Engineer: The target is a HicB family antitoxin from Bacillota: MVKERYIYPAIFDYADDGISVEFPDLPGCITCGDTEEEALHMAKEALALHLYGMEQEGMAIPEPSKISQIKAEPNQAIVLIEVWMPPFRDRMEEKAVKKTLTIPKWLNDMAEERKVNFSQVLQAALKEYLGLEGRHRQ

The starting minibinder is: MDFKDFEVISMKEYESDDGRKLLRMRVQLKGTKLVADFIMQLEAPSMERSAKRLYRFARRKLRKAERR

Where do they meet?

Analyst: The binder's third strand pairs with the target's backbone around Ile30. Its sheet covers a target helix bearing Met42, Ala46 and Leu49, while its helix faces Ile30 and the acidic Asp17, Glu22 and Asp34. All structures and outcomes here are computed, not measured, and may be mistaken.

Engineer: Could G19A, R20K and D37P give the binder a tighter hold?

Analyst: No, a far looser predicted hold, with no reliable pose. Binder Asp37 pairs its backbone with target Gly28 and Ile30. Proline lacks an amide hydrogen and may break that pairing, though this trial doesn't isolate it.

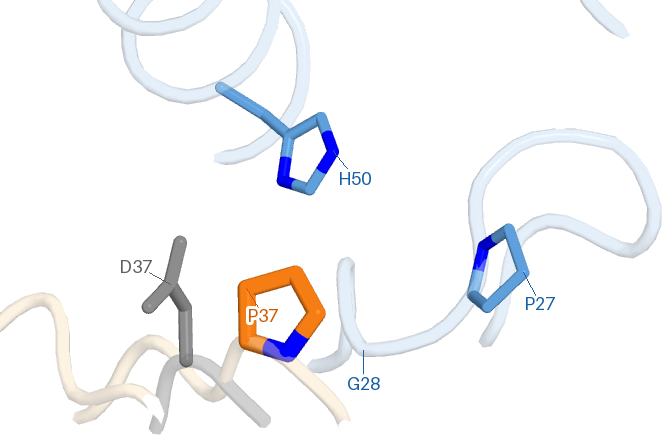
D37P near target Pro27, Gly28 and His50, with the old side chain gray, the new orange and target residues blue. Throughout, dashed lines are the polar contacts of just the one model drawn; the text follows the consensus of the predictions, so the two can differ.

Engineer: Do K12F and R53P represent an improvement?

Analyst: Predicted binding is neither better nor worse. Binder Phe12 reaches target Leu49 and Met92, but the pose shifts and the helix loses Arg53's salt bridges to target Asp17 and Asp34. Gain and loss may cancel.

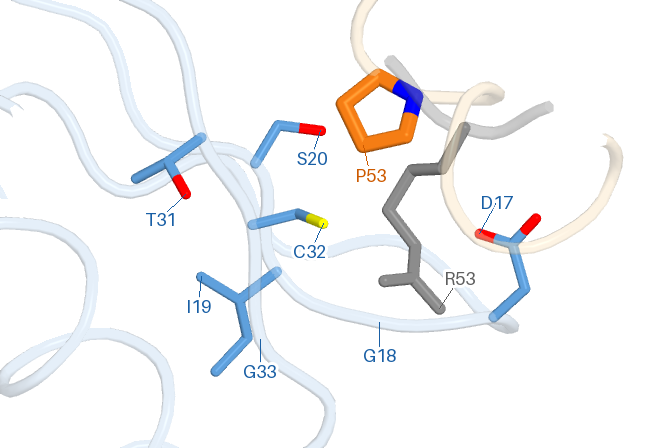
R53P near target Asp17, Ser20 and Cys32.

Engineer: Should Y14M with R53S be considered a gain-of-binding variant?

Analyst: No, it is predicted to lose binding. It removes a ring from target Leu49 and those same salt bridges, but without a dependable pose the cause is unclear.

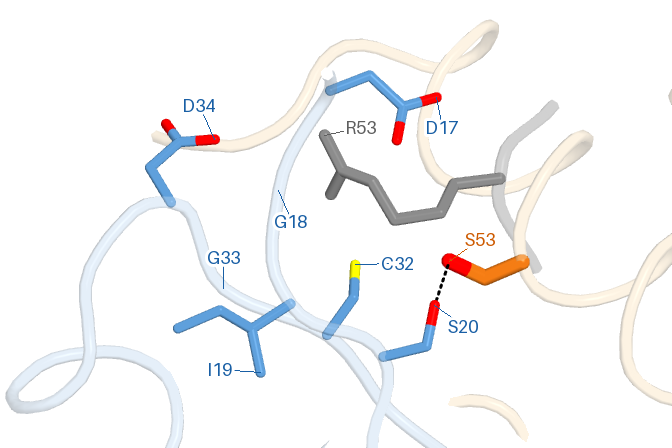
R53S near target Asp17, Cys32 and Asp34.

Engineer: Would S16L and F57H help or hurt?

Analyst: Hurt, in the prediction, and the placement becomes uncertain. Binder Ser16 lies against target Glu45, and Phe57 spans target Asp13, Ser20, Glu22 and Ile30. The more polar histidine may cover that surface poorly.

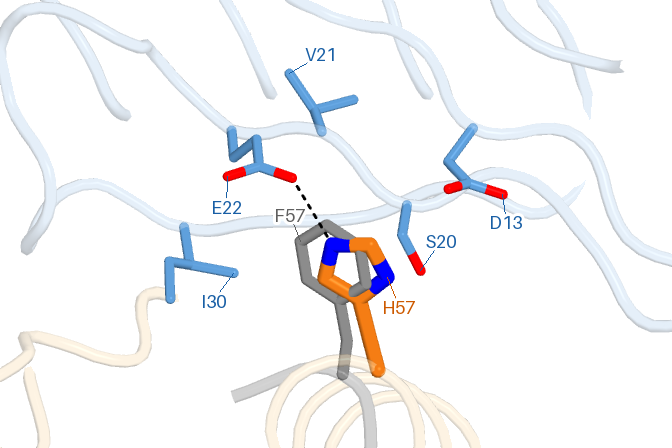
F57H near target Ser20, Glu22 and Ile30.

Engineer: Is M11E, K12F and K52R better, worse or a tie?

Analyst: Better, as modelled, making it the best design so far. Binder Lys12 only grazes target Met92, whereas Phe12 rests against both Met92 and Leu49. That hydrophobic cover probably helps, since the other two positions make no lasting contact.

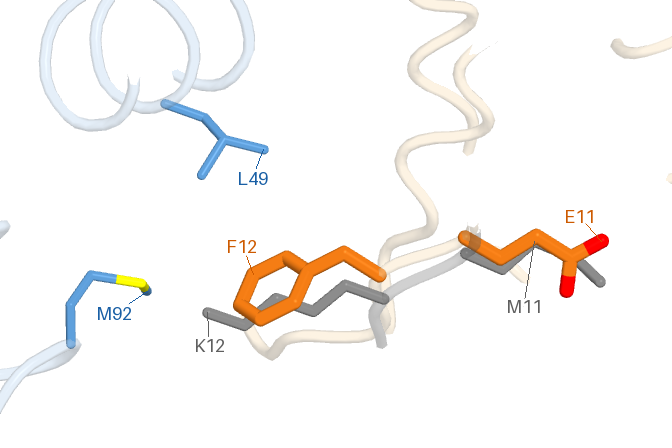
K12F and M11E, with target Leu49 and Met92.

Engineer: On that design, do Y14F and R49K improve binding?

Analyst: Yes, predicted binding improves, and both carry forward. In the binder's first strand, Phe14 keeps tyrosine's contacts with target Leu49 and Met92 and adds Phe88; shedding the hydroxyl may suit this oily patch. Binder Lys49 preserves the salt bridge to target Asp34.

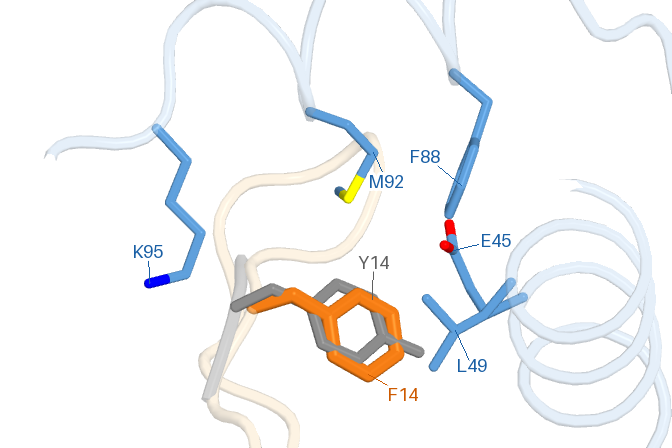
Y14F near target Leu49, Phe88 and Met92.

Engineer: Could L22Q and F57L tighten the hold?

Analyst: No, the modelled hold is much looser. Binder Gln22 keeps target Met42 but loses Glu45, and Leu57 retains only Ile30 of the ring's partners. Strand pairing with target Ile30 also goes, suggesting that reduced hydrophobic packing unsettles the interface.

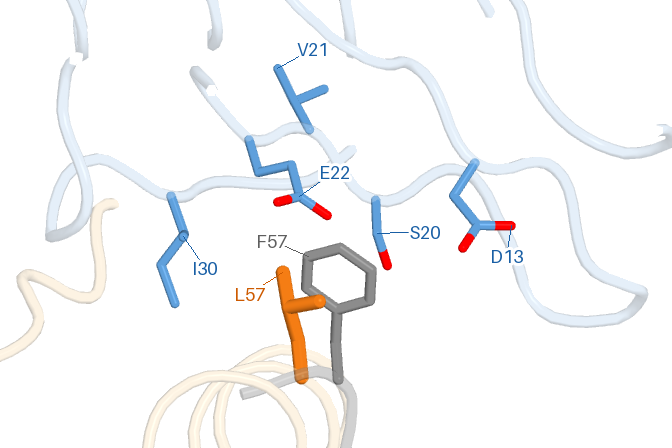
F57L near target Ser20, Glu22 and Ile30.

Engineer: Are E13Y and F38L an improvement?

Analyst: Yes, a predicted improvement, and both join the best design so far. On the pairing strand, binder Leu38 settles against target Ile30, which phenylalanine only brushes. Binder position 13 stays marginal to target Lys95, so leucine's fit is the likelier explanation.

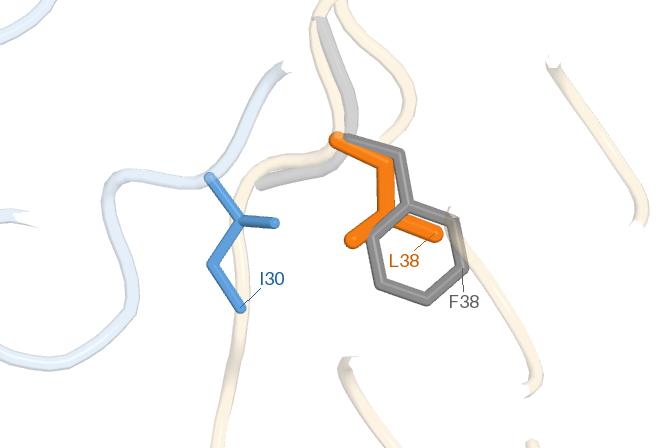
F38L beside target Ile30.

Engineer: Do F14S and L54F count as a gain of binding?

Analyst: No, a large predicted loss. Binder Phe54 keeps leucine's contacts with target Ile30, Thr31 and Cys32, but little Ser14 leaves target Leu49 and hardly reaches Met92. Uncovering that patch is a plausible cause.

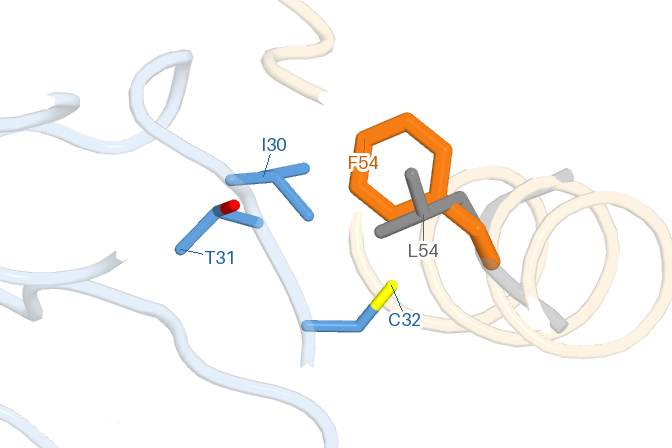
L54F near target Ile30, Thr31 and Cys32.

Engineer: Would D37Y and L38F help or hurt?

Analyst: They are predicted to hurt badly. Binder Tyr37 keeps the backbone pairing and adds contact with target His50, while Phe38 largely loses target Ile30. That points toward position 38, though it seems a small change for such a drop.

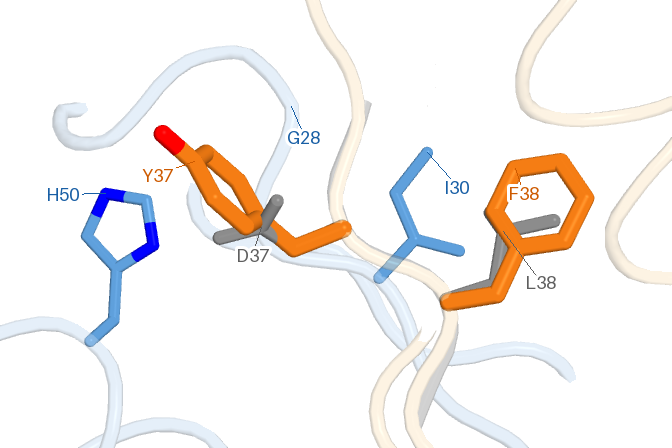
D37Y and L38F near target Gly28, Ile30 and His50.

Engineer: How would you tag A36Y, R53P and R60K?

Analyst: A predicted tie. Binder Tyr36 adds target Ile30, and Lys60 stays peripheral. Pro53 again forfeits salt bridges, but binder Arg52 and Arg56 engage target Asp17 and Asp13, perhaps compensating.

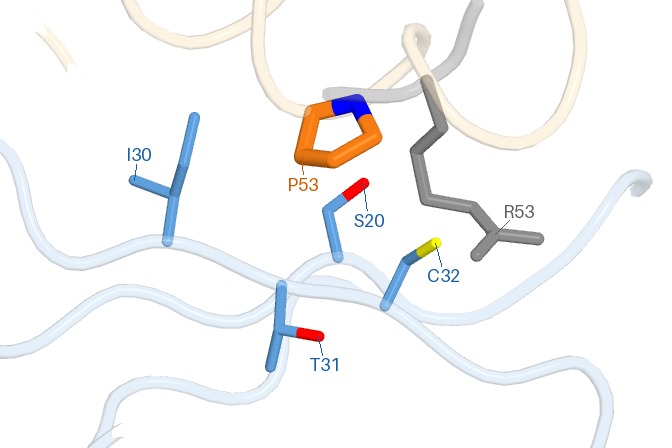
R53P near target Ser20 and Cys32, with the old binder laid onto the new pose.

Engineer: Do I39E and M40I improve binding?

Analyst: No, predicted binding is far worse, with no trustworthy pose. Binder Met40 only skims target Met42, but Ile39 sits against target Ala46 amid the strand pairing. Burying a carboxylate there is probably costly.

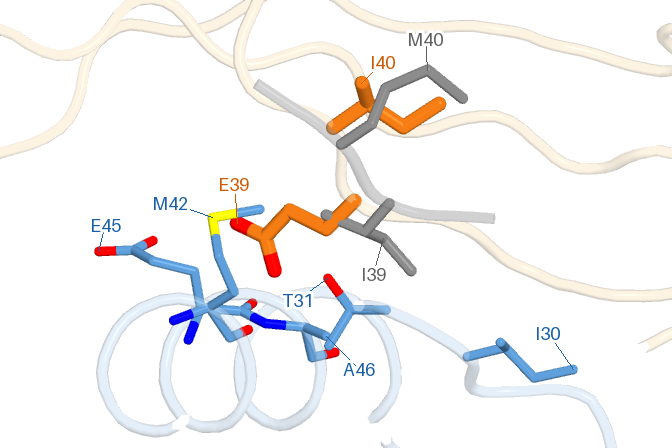
I39E and M40I near target Ile30, Met42 and Ala46, with the variant laid onto the earlier design's pose.

Engineer: Could D18L, I39Y and S50V give a tighter hold?

Analyst: No, the expected hold stays similar. Binder Tyr39 keeps the backbone bonds, adds target Cys29 and Leu49, and hydrogen-bonds to His50, while binder Gln41 loses target Glu38 and Met42. The other two mutations remain on the fringe. Extra contacts needn't bring a net gain.

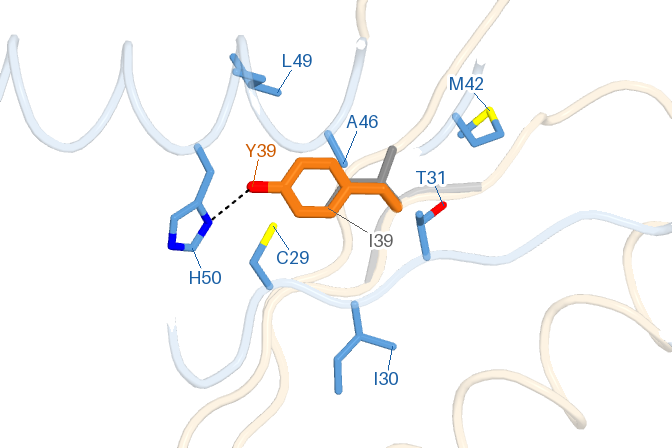
I39Y near target Cys29, Ala46, Leu49 and His50.

Engineer: Does the D37N, Q41I variant represent an improvement?

Analyst: No, it is computed to be level. Binder Asn37 preserves the pairing, which needs no side-chain charge. Binder Ile41 trades a hydrogen bond to target Glu38 for packing there, and still touches Met42.

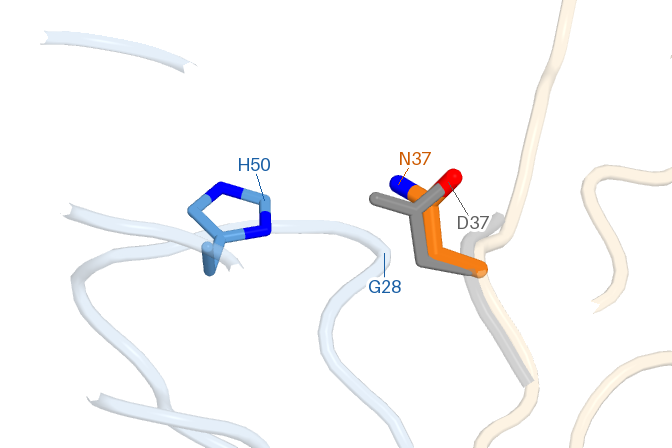
D37N near target Gly28 and His50.

Engineer: Should E15A with R53K be considered a gain?

Analyst: No, it loses binding in the model. Binder Ala15 keeps the backbone bond to target Arg91. Binder Lys53 still bridges to target Asp34 but loses the Asp17 salt bridge and contact with Gly18 and Cys32. That may matter, although the proline variants tie, so arginine isn't indispensable.

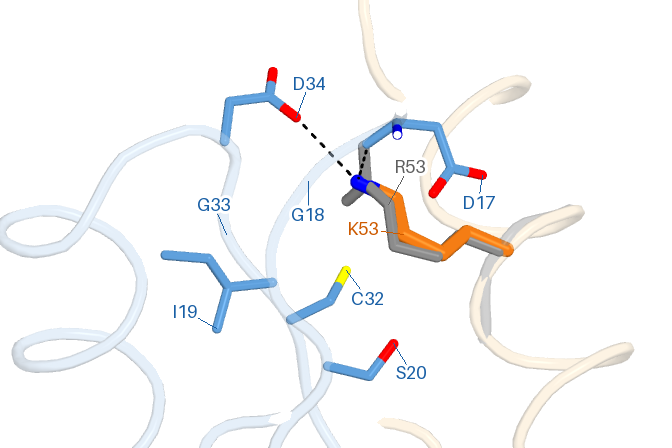
R53K near target Asp17, Gly18, Cys32 and Asp34.

Engineer: Would D37F and R56K help or hurt?

Analyst: Neither, really, as predicted. Binder Phe37 keeps the pairing and leans on target His50, while Lys56 loses arginine's salt bridge to target Asp17. A ring seems tolerable at 37, strengthening the earlier suspicion of L38F.

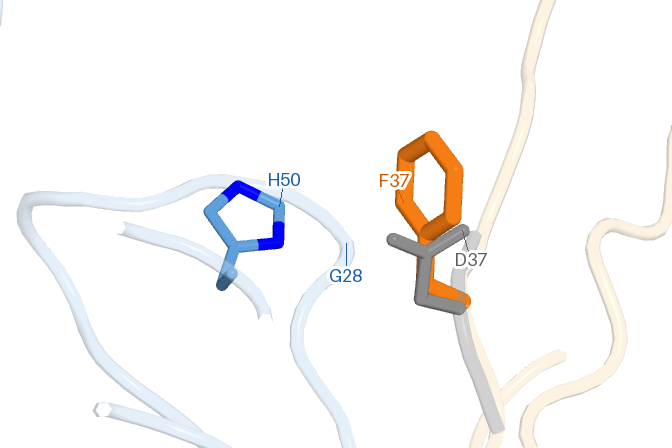
D37F near target Gly28 and His50.

Engineer: Better, worse or tie for I39V and S50K?

Analyst: Better by prediction, so both enter the best design so far. Binder Val39 keeps isoleucine's backbone bonds and contact with target Ala46. In the binder's helix, Ser50 hardly meets the target, whereas Lys50 lies along target Cys32 and bridges to Asp34 and Glu38. That charge match likely outweighs binder Lys49's lost bridge to Asp34.

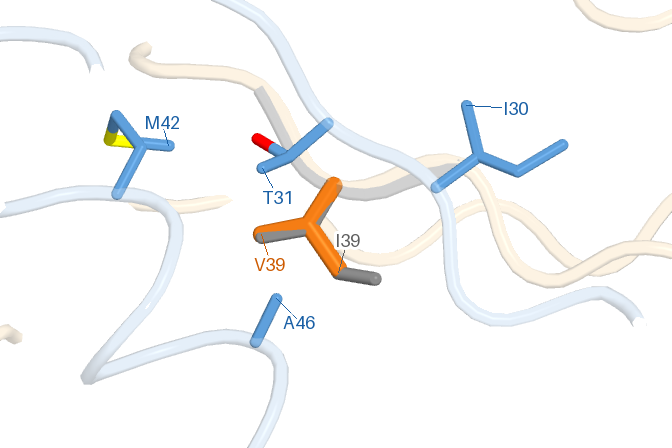
I39V near target Ile30, Thr31, Met42 and Ala46.

Engineer: Do R20Q and L38F improve binding?

Analyst: No, they make predicted binding worse. Neutral binder Gln20 gives up the salt bridge to target Glu37 and most contact with His41, and Phe38 again falls away from target Ile30. Either could contribute.

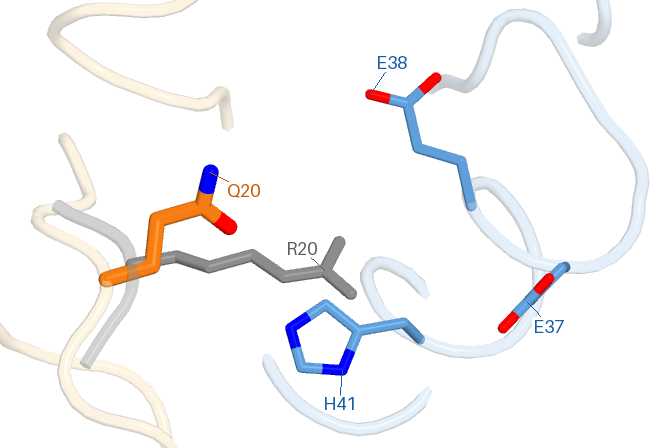
R20Q near target Glu37, Glu38 and His41.

Engineer: Which design is best overall?

Analyst: The one combining M11E, K12F, E13Y, Y14F, F38L, I39V, R49K, S50K and K52R, with a confidently modelled interface and far better predicted binding than the start: MDFKDFEVISEFYFESDDGRKLLRMRVQLKGTKLVADLVMQLEAPSMEKKARRLYRFARRKLRKAERR

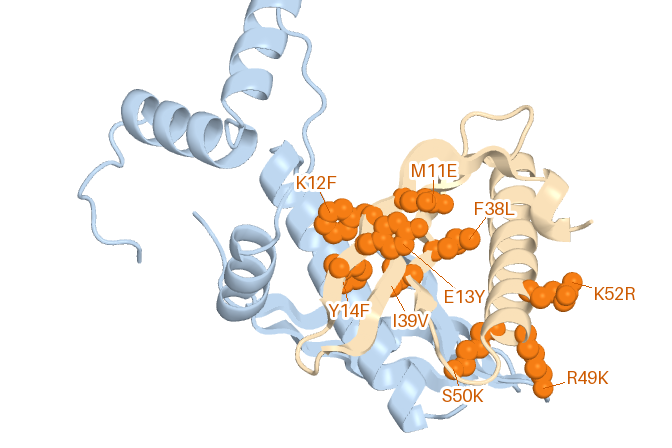
The final complex, with the target pale blue, the binder pale orange and side chains that differ from the start as orange spheres.

Engineer: So what does this target want from a binder?

Analyst: The predictions favor a strand at binder positions 37 to 39 paired with target Gly28, Ile30 and Thr31. Position 37 accepts varied side chains, 38 favors leucine against Ile30, and 39 suits an uncharged, largely hydrophobic residue over Ala46.

They also favor phenylalanines at binder 12 and 14 over target Leu49 and Met92, leucine at 22 against Met42, and Leu54 and Phe57 around Ile30. Positive charges at binder 20, 50, 53 and 61 complement the surrounding target acids.

Since the mutations come in groups, the cautions are inferences: avoid proline in the pairing strand, an acid at 39, a return to phenylalanine at 38, and losing the large hydrophobic rings at 14 and 57.